Fitting a minibinder to allograft inflammatory factor 1

How do you cover a protein surface where leucines, methionines and phenylalanines lie among lysines and glutamates? Oily side chains gain from burial, while charged ones pay for giving up their water, and a binder has to accommodate both. That is the problem posed by our target, bovine allograft inflammatory factor 1.

Here is the target sequence: SETRDLQGGKAFGLRKAQQEERINEINQQFLDDPKYSSDEDLPSKLEAFKKKYMEFDLNEDGGIDIMSLKRMMEKLGVPKTHLELKKLIMEVSSGPGETFSYSDFLKMMLGKRSAILKMILMYEEKAREQEKPTGLPAKKAISELP

And here is the starting binder, with 63 residues and two helices: NDDDDDDEKEERREMIIELLPLLFLLEFMRQNPEANPGFSPREIRILTRIASAMLDELLAQIN

Every structure here is computed, and every outcome comes from comparing predicted interfaces rather than from measurement. Each round alters the best binder so far, which we call the working design.

We begin with p.Arg30Lys, and when it is applied, binding should persist essentially unchanged. Arginine in the binder's first helix only grazes target Lys75 and Leu76. Lysine keeps the charge and hydrogen-bonds to the Lys75 backbone, to no evident benefit, so we keep the starting design.

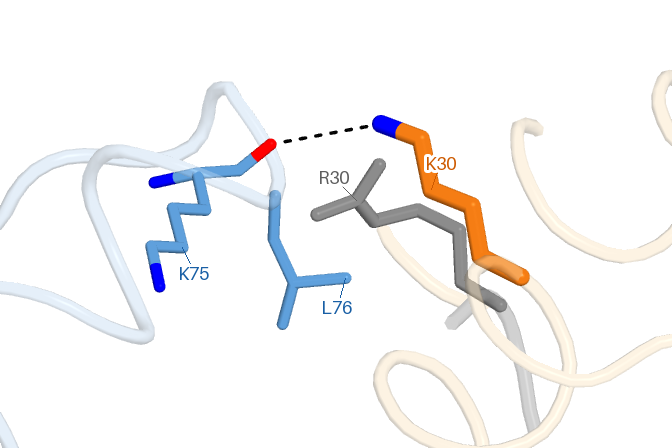
The p.Arg30Lys substitution, with the old side chain gray, the new one orange, and target Lys75 and Leu76 blue. Here and below, any dashes link polar atoms that lie close in one sampled model; the description keeps to bonds found in a majority of the models.

In round two, the modeled complex suggests that p.Glu18Ala + p.Leu59Phe greatly loosens binding. Binder Glu18, in the first helix, had hydrogen-bonded to target Tyr123, while binder Leu59, in the second, lay against target Glu84, Lys87 and Leu88. The variant cannot be placed reliably, and either the missing bond or the bulkier ring could be responsible.

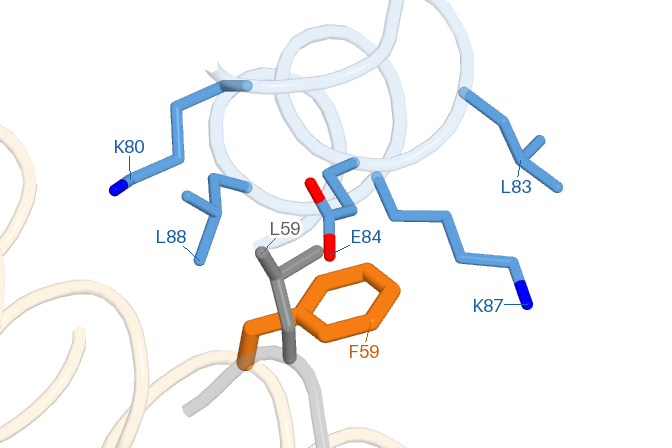
The p.Leu59Phe substitution, with target Glu84, Lys87 and Leu88.

On the next prediction, p.Leu23Phe + p.Ser52Tyr would make binding much weaker. The first-helix leucine had rested on target Met73 and Leu76; the second-helix serine had touched target Val78 and hydrogen-bonded to Lys80. No trustworthy arrangement emerges, perhaps because one or both rings need more room than is available.

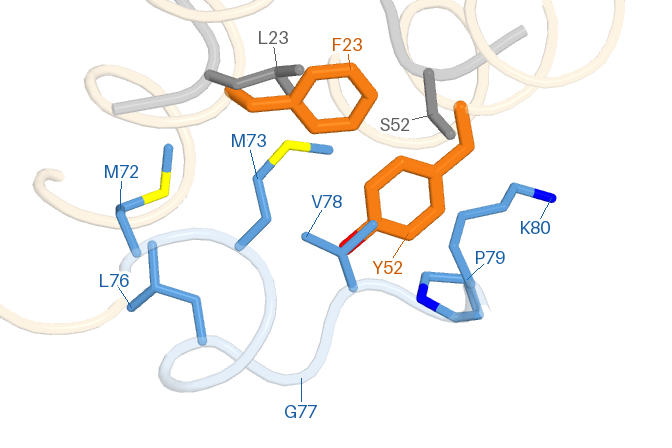
The p.Leu23Phe + p.Ser52Tyr pair, with target Met73, Leu76, Val78 and Lys80.

When p.Glu11Leu + p.Met54Leu is applied, binding is expected to weaken. The binder's first helix loses a salt bridge to target Lys126, its second loses packing against target Tyr123, and neither leucine finds a lasting partner. Added hydrophobicity presumably offers little without a surface to cover.

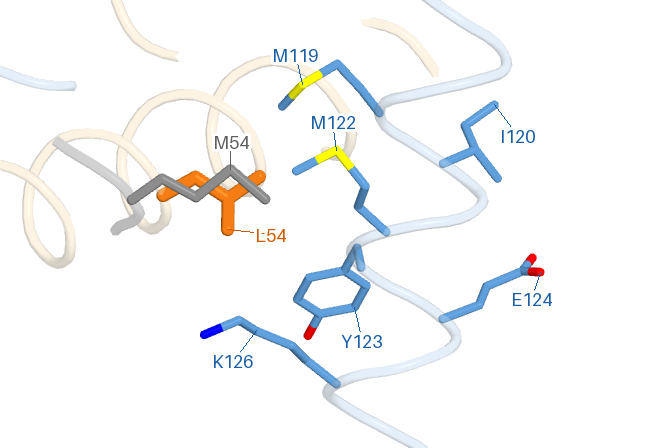
The p.Met54Leu substitution, with target Met119, Ile120 and Tyr123.

For round five, the model suggests that p.Leu59Ile + p.Ile62Tyr loosens binding. Near the binder's end, Leu59 had met target Glu84, Lys87 and Leu88, and the binder's loop residue Ile62 had met target Glu91. The new placement is uncertain, so contacts cannot explain the loss.

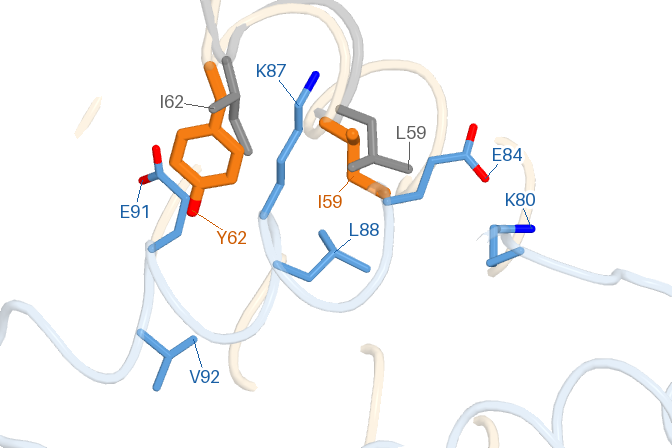
The p.Leu59Ile + p.Ile62Tyr variant laid onto the earlier design's pose, with target Glu84, Lys87, Leu88 and Glu91.

On this prediction, p.Leu19Asp would make binding weaker. The first-helix leucine only brushes target Tyr123, yet with aspartate the binder has no dependable position. The cost may lie in shielding a charge from water, or in aspartate's poor fit to a helix.

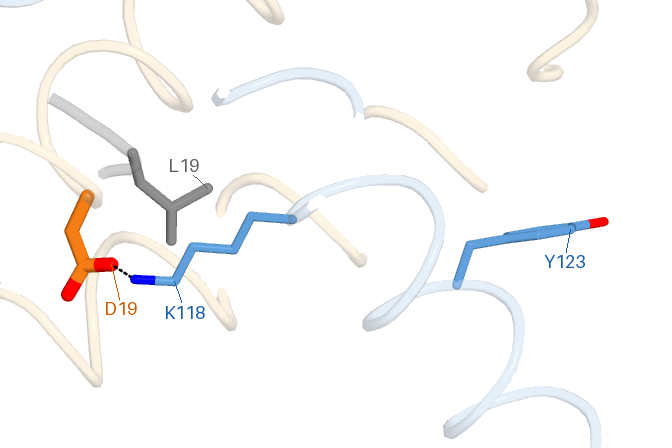
The p.Leu19Asp substitution, with target Lys118 and Tyr123.

When p.Glu27Tyr is applied in round seven, predicted binding should strengthen greatly. Both side chains reach from the first helix to target Met72, Lys75 and Leu76, but an aromatic ring plausibly suits that largely nonpolar patch far better than a carboxylate. The binder also shifts, bringing its Leu20 against target Leu88 and Met108. Its Arg12 gives up a salt bridge to target Glu91, and its Arg13 moves a hydrogen bond from the backbone of target Val92 to that of Glu91. This becomes the working design.

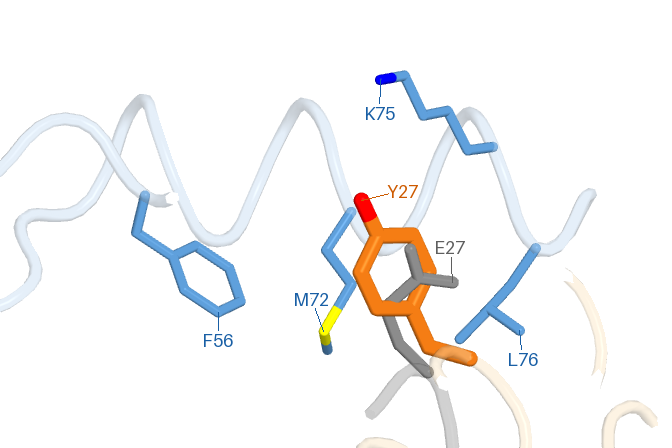
The p.Glu27Tyr substitution, with target Phe56, Met72, Lys75 and Leu76.

The modeled complex suggests that p.Leu26Gln, versus the working design, does not appreciably change binding. Leucine and glutamine alike merely skim target Leu76, so this first-helix position seems to tolerate polarity. We keep leucine.

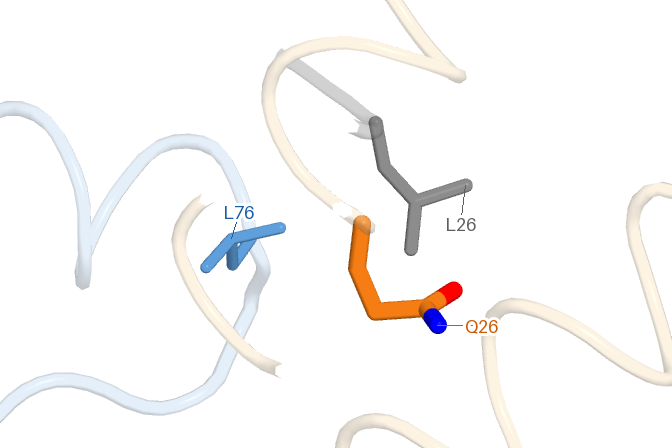
The p.Leu26Gln substitution, with target Leu76.

In round nine, p.Phe24Trp is predicted to make binding much weaker. Phenylalanine extends from the first helix into a hydrophobic pocket of target Phe56, Leu69, Met72, Phe100, Phe105 and Met109. Tryptophan retains Met72 and Phe105 and reaches target Ile64, but loses the rest as the binder moves. The larger ring probably cannot seat itself the same way.

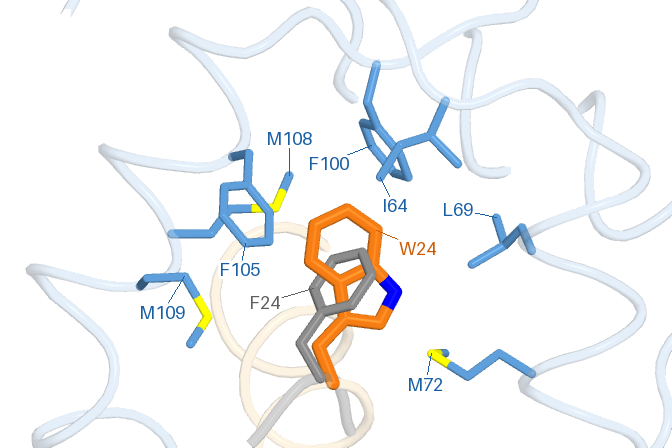
The p.Phe24Trp substitution, with target Ile64, Met72, Phe100 and Phe105.

When p.Glu18Gln + p.Tyr27Ala is applied, modeled binding should weaken. Binder position 18 trades target Ala115 for Met119, while alanine at 27 keeps target Met72 and Leu76 but loses Lys75, and the binder shifts. Removing the ring is a plausible cause, though the paired substitutions prevent a firm assignment.

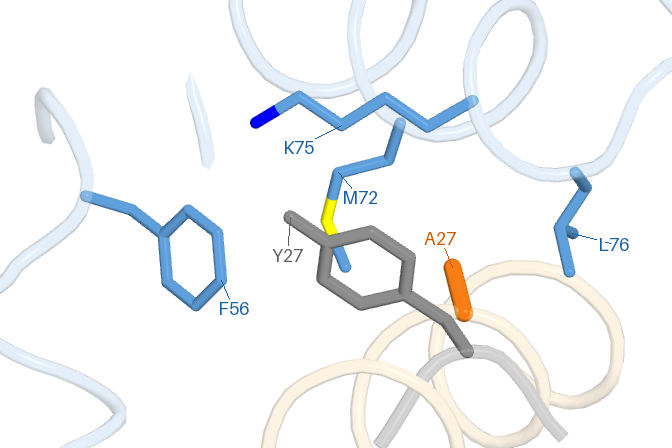
The p.Tyr27Ala substitution, with target Phe56, Met72, Lys75 and Leu76.

Next, the model suggests that p.Met29Phe loosens binding sharply. Neither side chain at this first-helix position holds a consistent contact with the target. Still, the binder moves and its Phe24 loses target Met109. The local contacts do not tell us why.

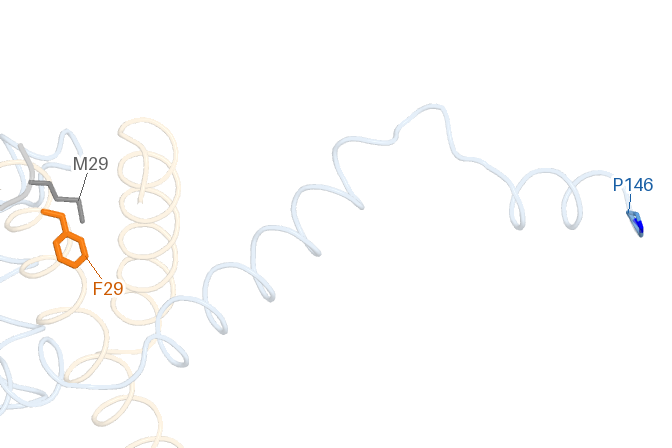
The p.Met29Phe substitution, with target Pro146.

On the round twelve prediction, p.Ile16Asn would make binding much weaker. The first-helix isoleucine lies against target Glu91, whereas asparagine scarcely reaches target Val92. Binder Arg13 also loses its hydrogen bond, and binder Leu20 parts from target Met108. Even glutamate has a hydrocarbon stem, and covering it may help hold the helix in place.

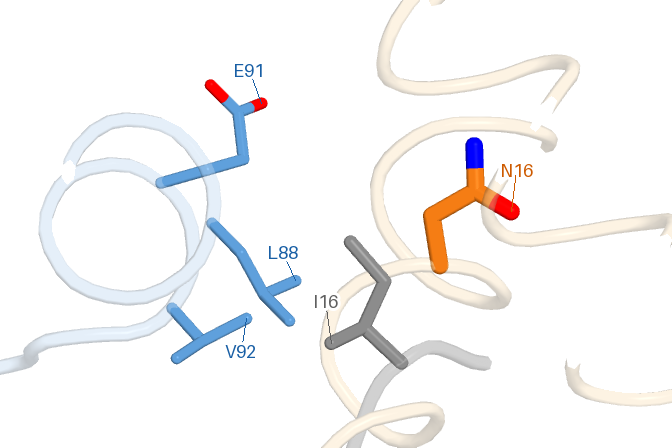
The p.Ile16Asn substitution, with target Leu88, Glu91 and Val92.

When p.Thr48Ser + p.Glu57Val is applied, binding is expected to strengthen. Both sit in the second helix. Serine keeps threonine's contact with target Leu76 but drops Val78, and binder position 57 has no regular partner before or after. These contacts do not explain the gain, and neither substitution can take the credit alone. Both join the working design.

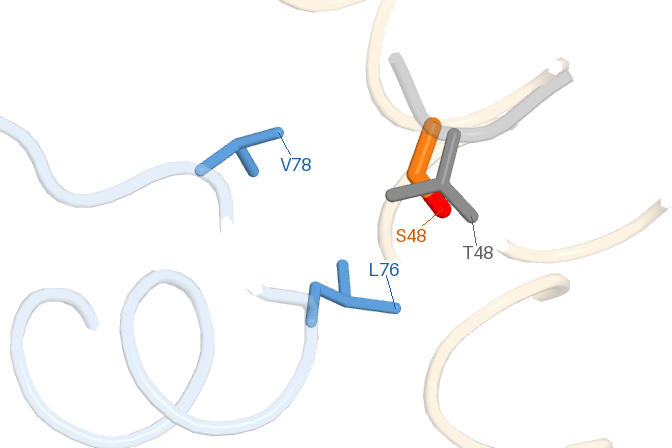
The p.Thr48Ser substitution, with target Leu76 and Val78.

The modeled complex suggests that p.Pro21Leu + p.Ile62Thr, versus this new working design, loosens binding. The first-helix proline touches target Met108 and Met109; leucine keeps only Met108. At binder position 62, threonine retains target Glu91 but loses the packing and backbone hydrogen bond with target Lys87. Either loss could matter.

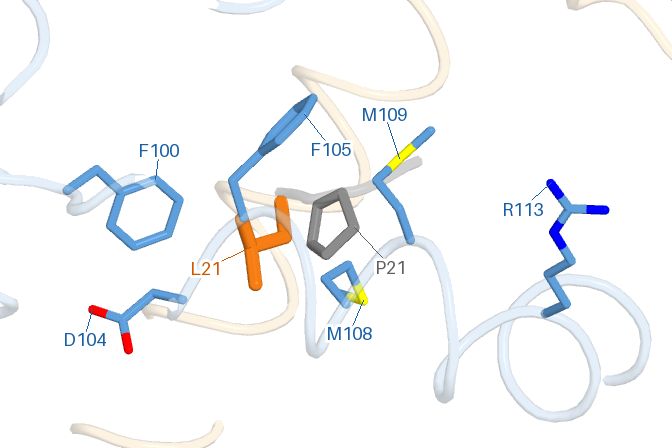
The p.Pro21Leu substitution, with target Phe105, Met108 and Met109.

In round fifteen, p.Ala35Glu would leave predicted binding about the same. Alanine in the binder's connecting loop hardly reaches target Lys52, while glutamate forms a salt bridge with it. Competition from water may cancel the benefit, and we keep alanine.

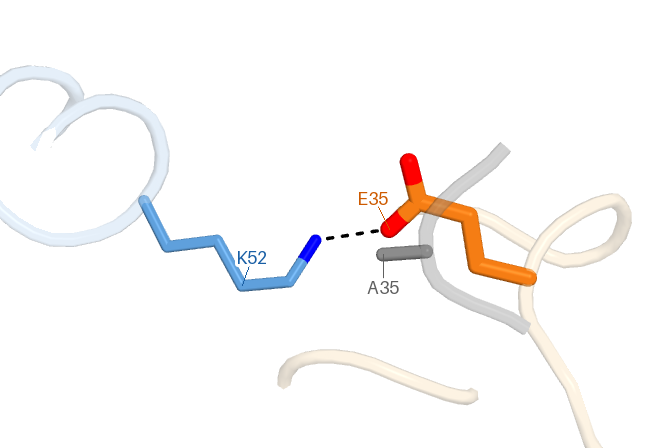
The p.Ala35Glu substitution, with target Lys52.

When p.Leu22Ile is applied, modeled binding should hold roughly steady. Isoleucine preserves the first helix's contacts with target Ile116 and Ile120 and adds Leu117. This hydrophobic patch apparently accepts either isomer, and leucine stays.

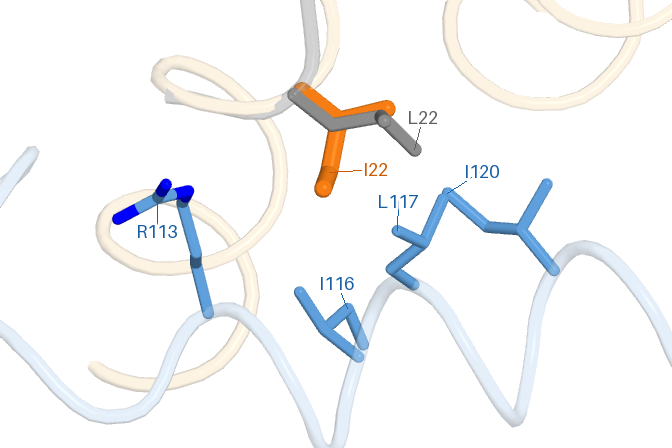
The p.Leu22Ile substitution, with target Ile116, Leu117 and Ile120.

The model suggests that p.Glu43Lys makes little difference to binding. The second-helix glutamate has no persistent partner in the working design, and lysine lands near the similarly charged target Arg128. Solvent may screen the repulsion. We keep glutamate.

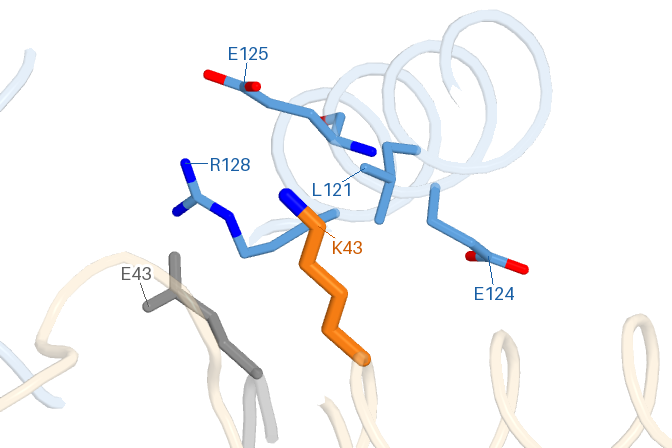
The p.Glu43Lys substitution, with target Glu124, Glu125 and Arg128.

On the next prediction, p.Glu18Gln + p.Arg30Lys would make binding much weaker. Binder position 18 exchanges glancing contacts with target Lys112, Ala115 and Ile116 for a faint touch on Met108, while lysine preserves the hydrogen bond to the backbone of target Lys75. The binder shifts, pulling its Leu20 off target Leu88 and Val92. Since p.Arg30Lys was neutral earlier, suspicion falls on the glutamine, although that comparison used a different design.

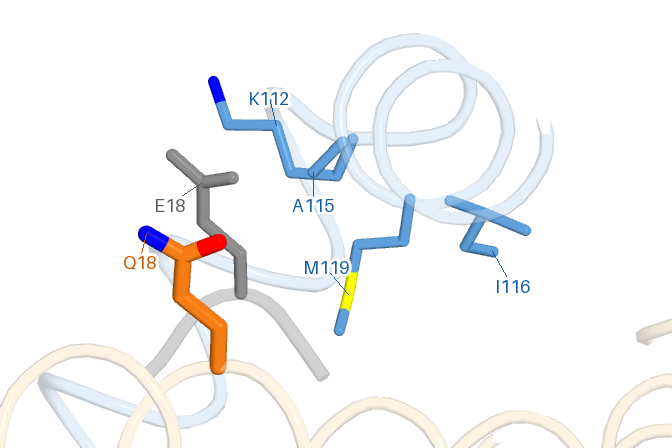
The p.Glu18Gln substitution, with target Lys112, Ala115, Ile116 and Met119.

When p.Ile50Leu is applied, binding is expected to remain much the same. The second-helix isoleucine just grazes target Tyr123, and leucine makes no sustained contact, so the position appears peripheral. Isoleucine stays.

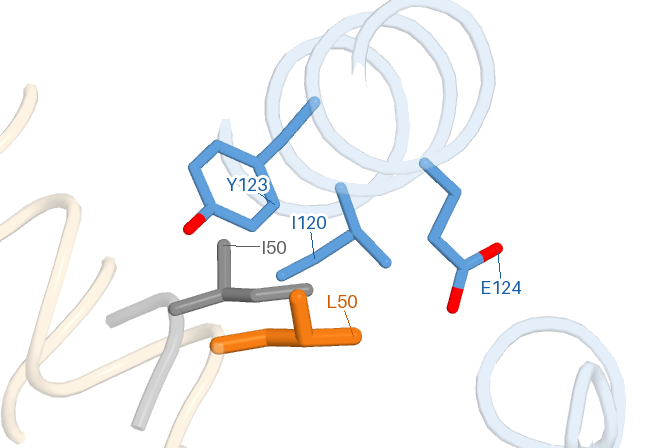
The p.Ile50Leu substitution, with target Ile120, Tyr123 and Glu124.

The best design overall therefore carries p.Glu27Tyr + p.Thr48Ser + p.Glu57Val. Its interface is modeled with confidence, and its predicted binding is far better than that of the start.

Here is its sequence: NDDDDDDEKEERREMIIELLPLLFLLYFMRQNPEANPGFSPREIRILSRIASAMLDVLLAQIN

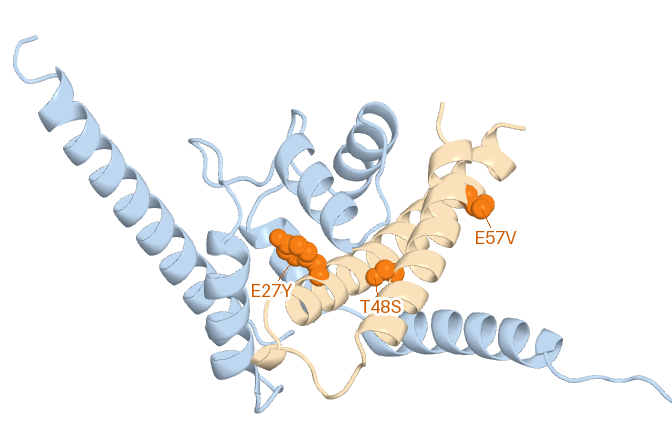
The whole final complex, with the target pale blue, the binder pale orange, and the side chains changed by p.Glu27Tyr + p.Thr48Ser + p.Glu57Val as orange spheres.

So what does this target want? The predictions favor a closely fitted hydrophobic face on the binder's first helix. Binder Phe24 fills the target's aromatic and methionine-lined pocket, and binder Tyr27, the clearest single gain, covers target Phe56, Met72, Lys75 and Leu76. The binder's Ile16, Leu20, Pro21, Leu23 and Phe28 extend that nonpolar face, with leucine or isoleucine serving at 22. Further along, the favored binder has Ser48 together with Val57, offers polar Ser52 and acidic Asp56 to target Lys80, and sets aliphatic Leu59 and Ile62 against target Lys87.

Within the binder, the predictions argue against tryptophan at 24, glutamate at 27, asparagine at 16, aspartate at 19 and phenylalanine at 29. They also counsel keeping Glu18, since every variant replacing it fares worse, though always alongside another substitution. An added salt bridge at the edge brings no clear predicted gain, so the priority is to keep the hydrophobic face seated.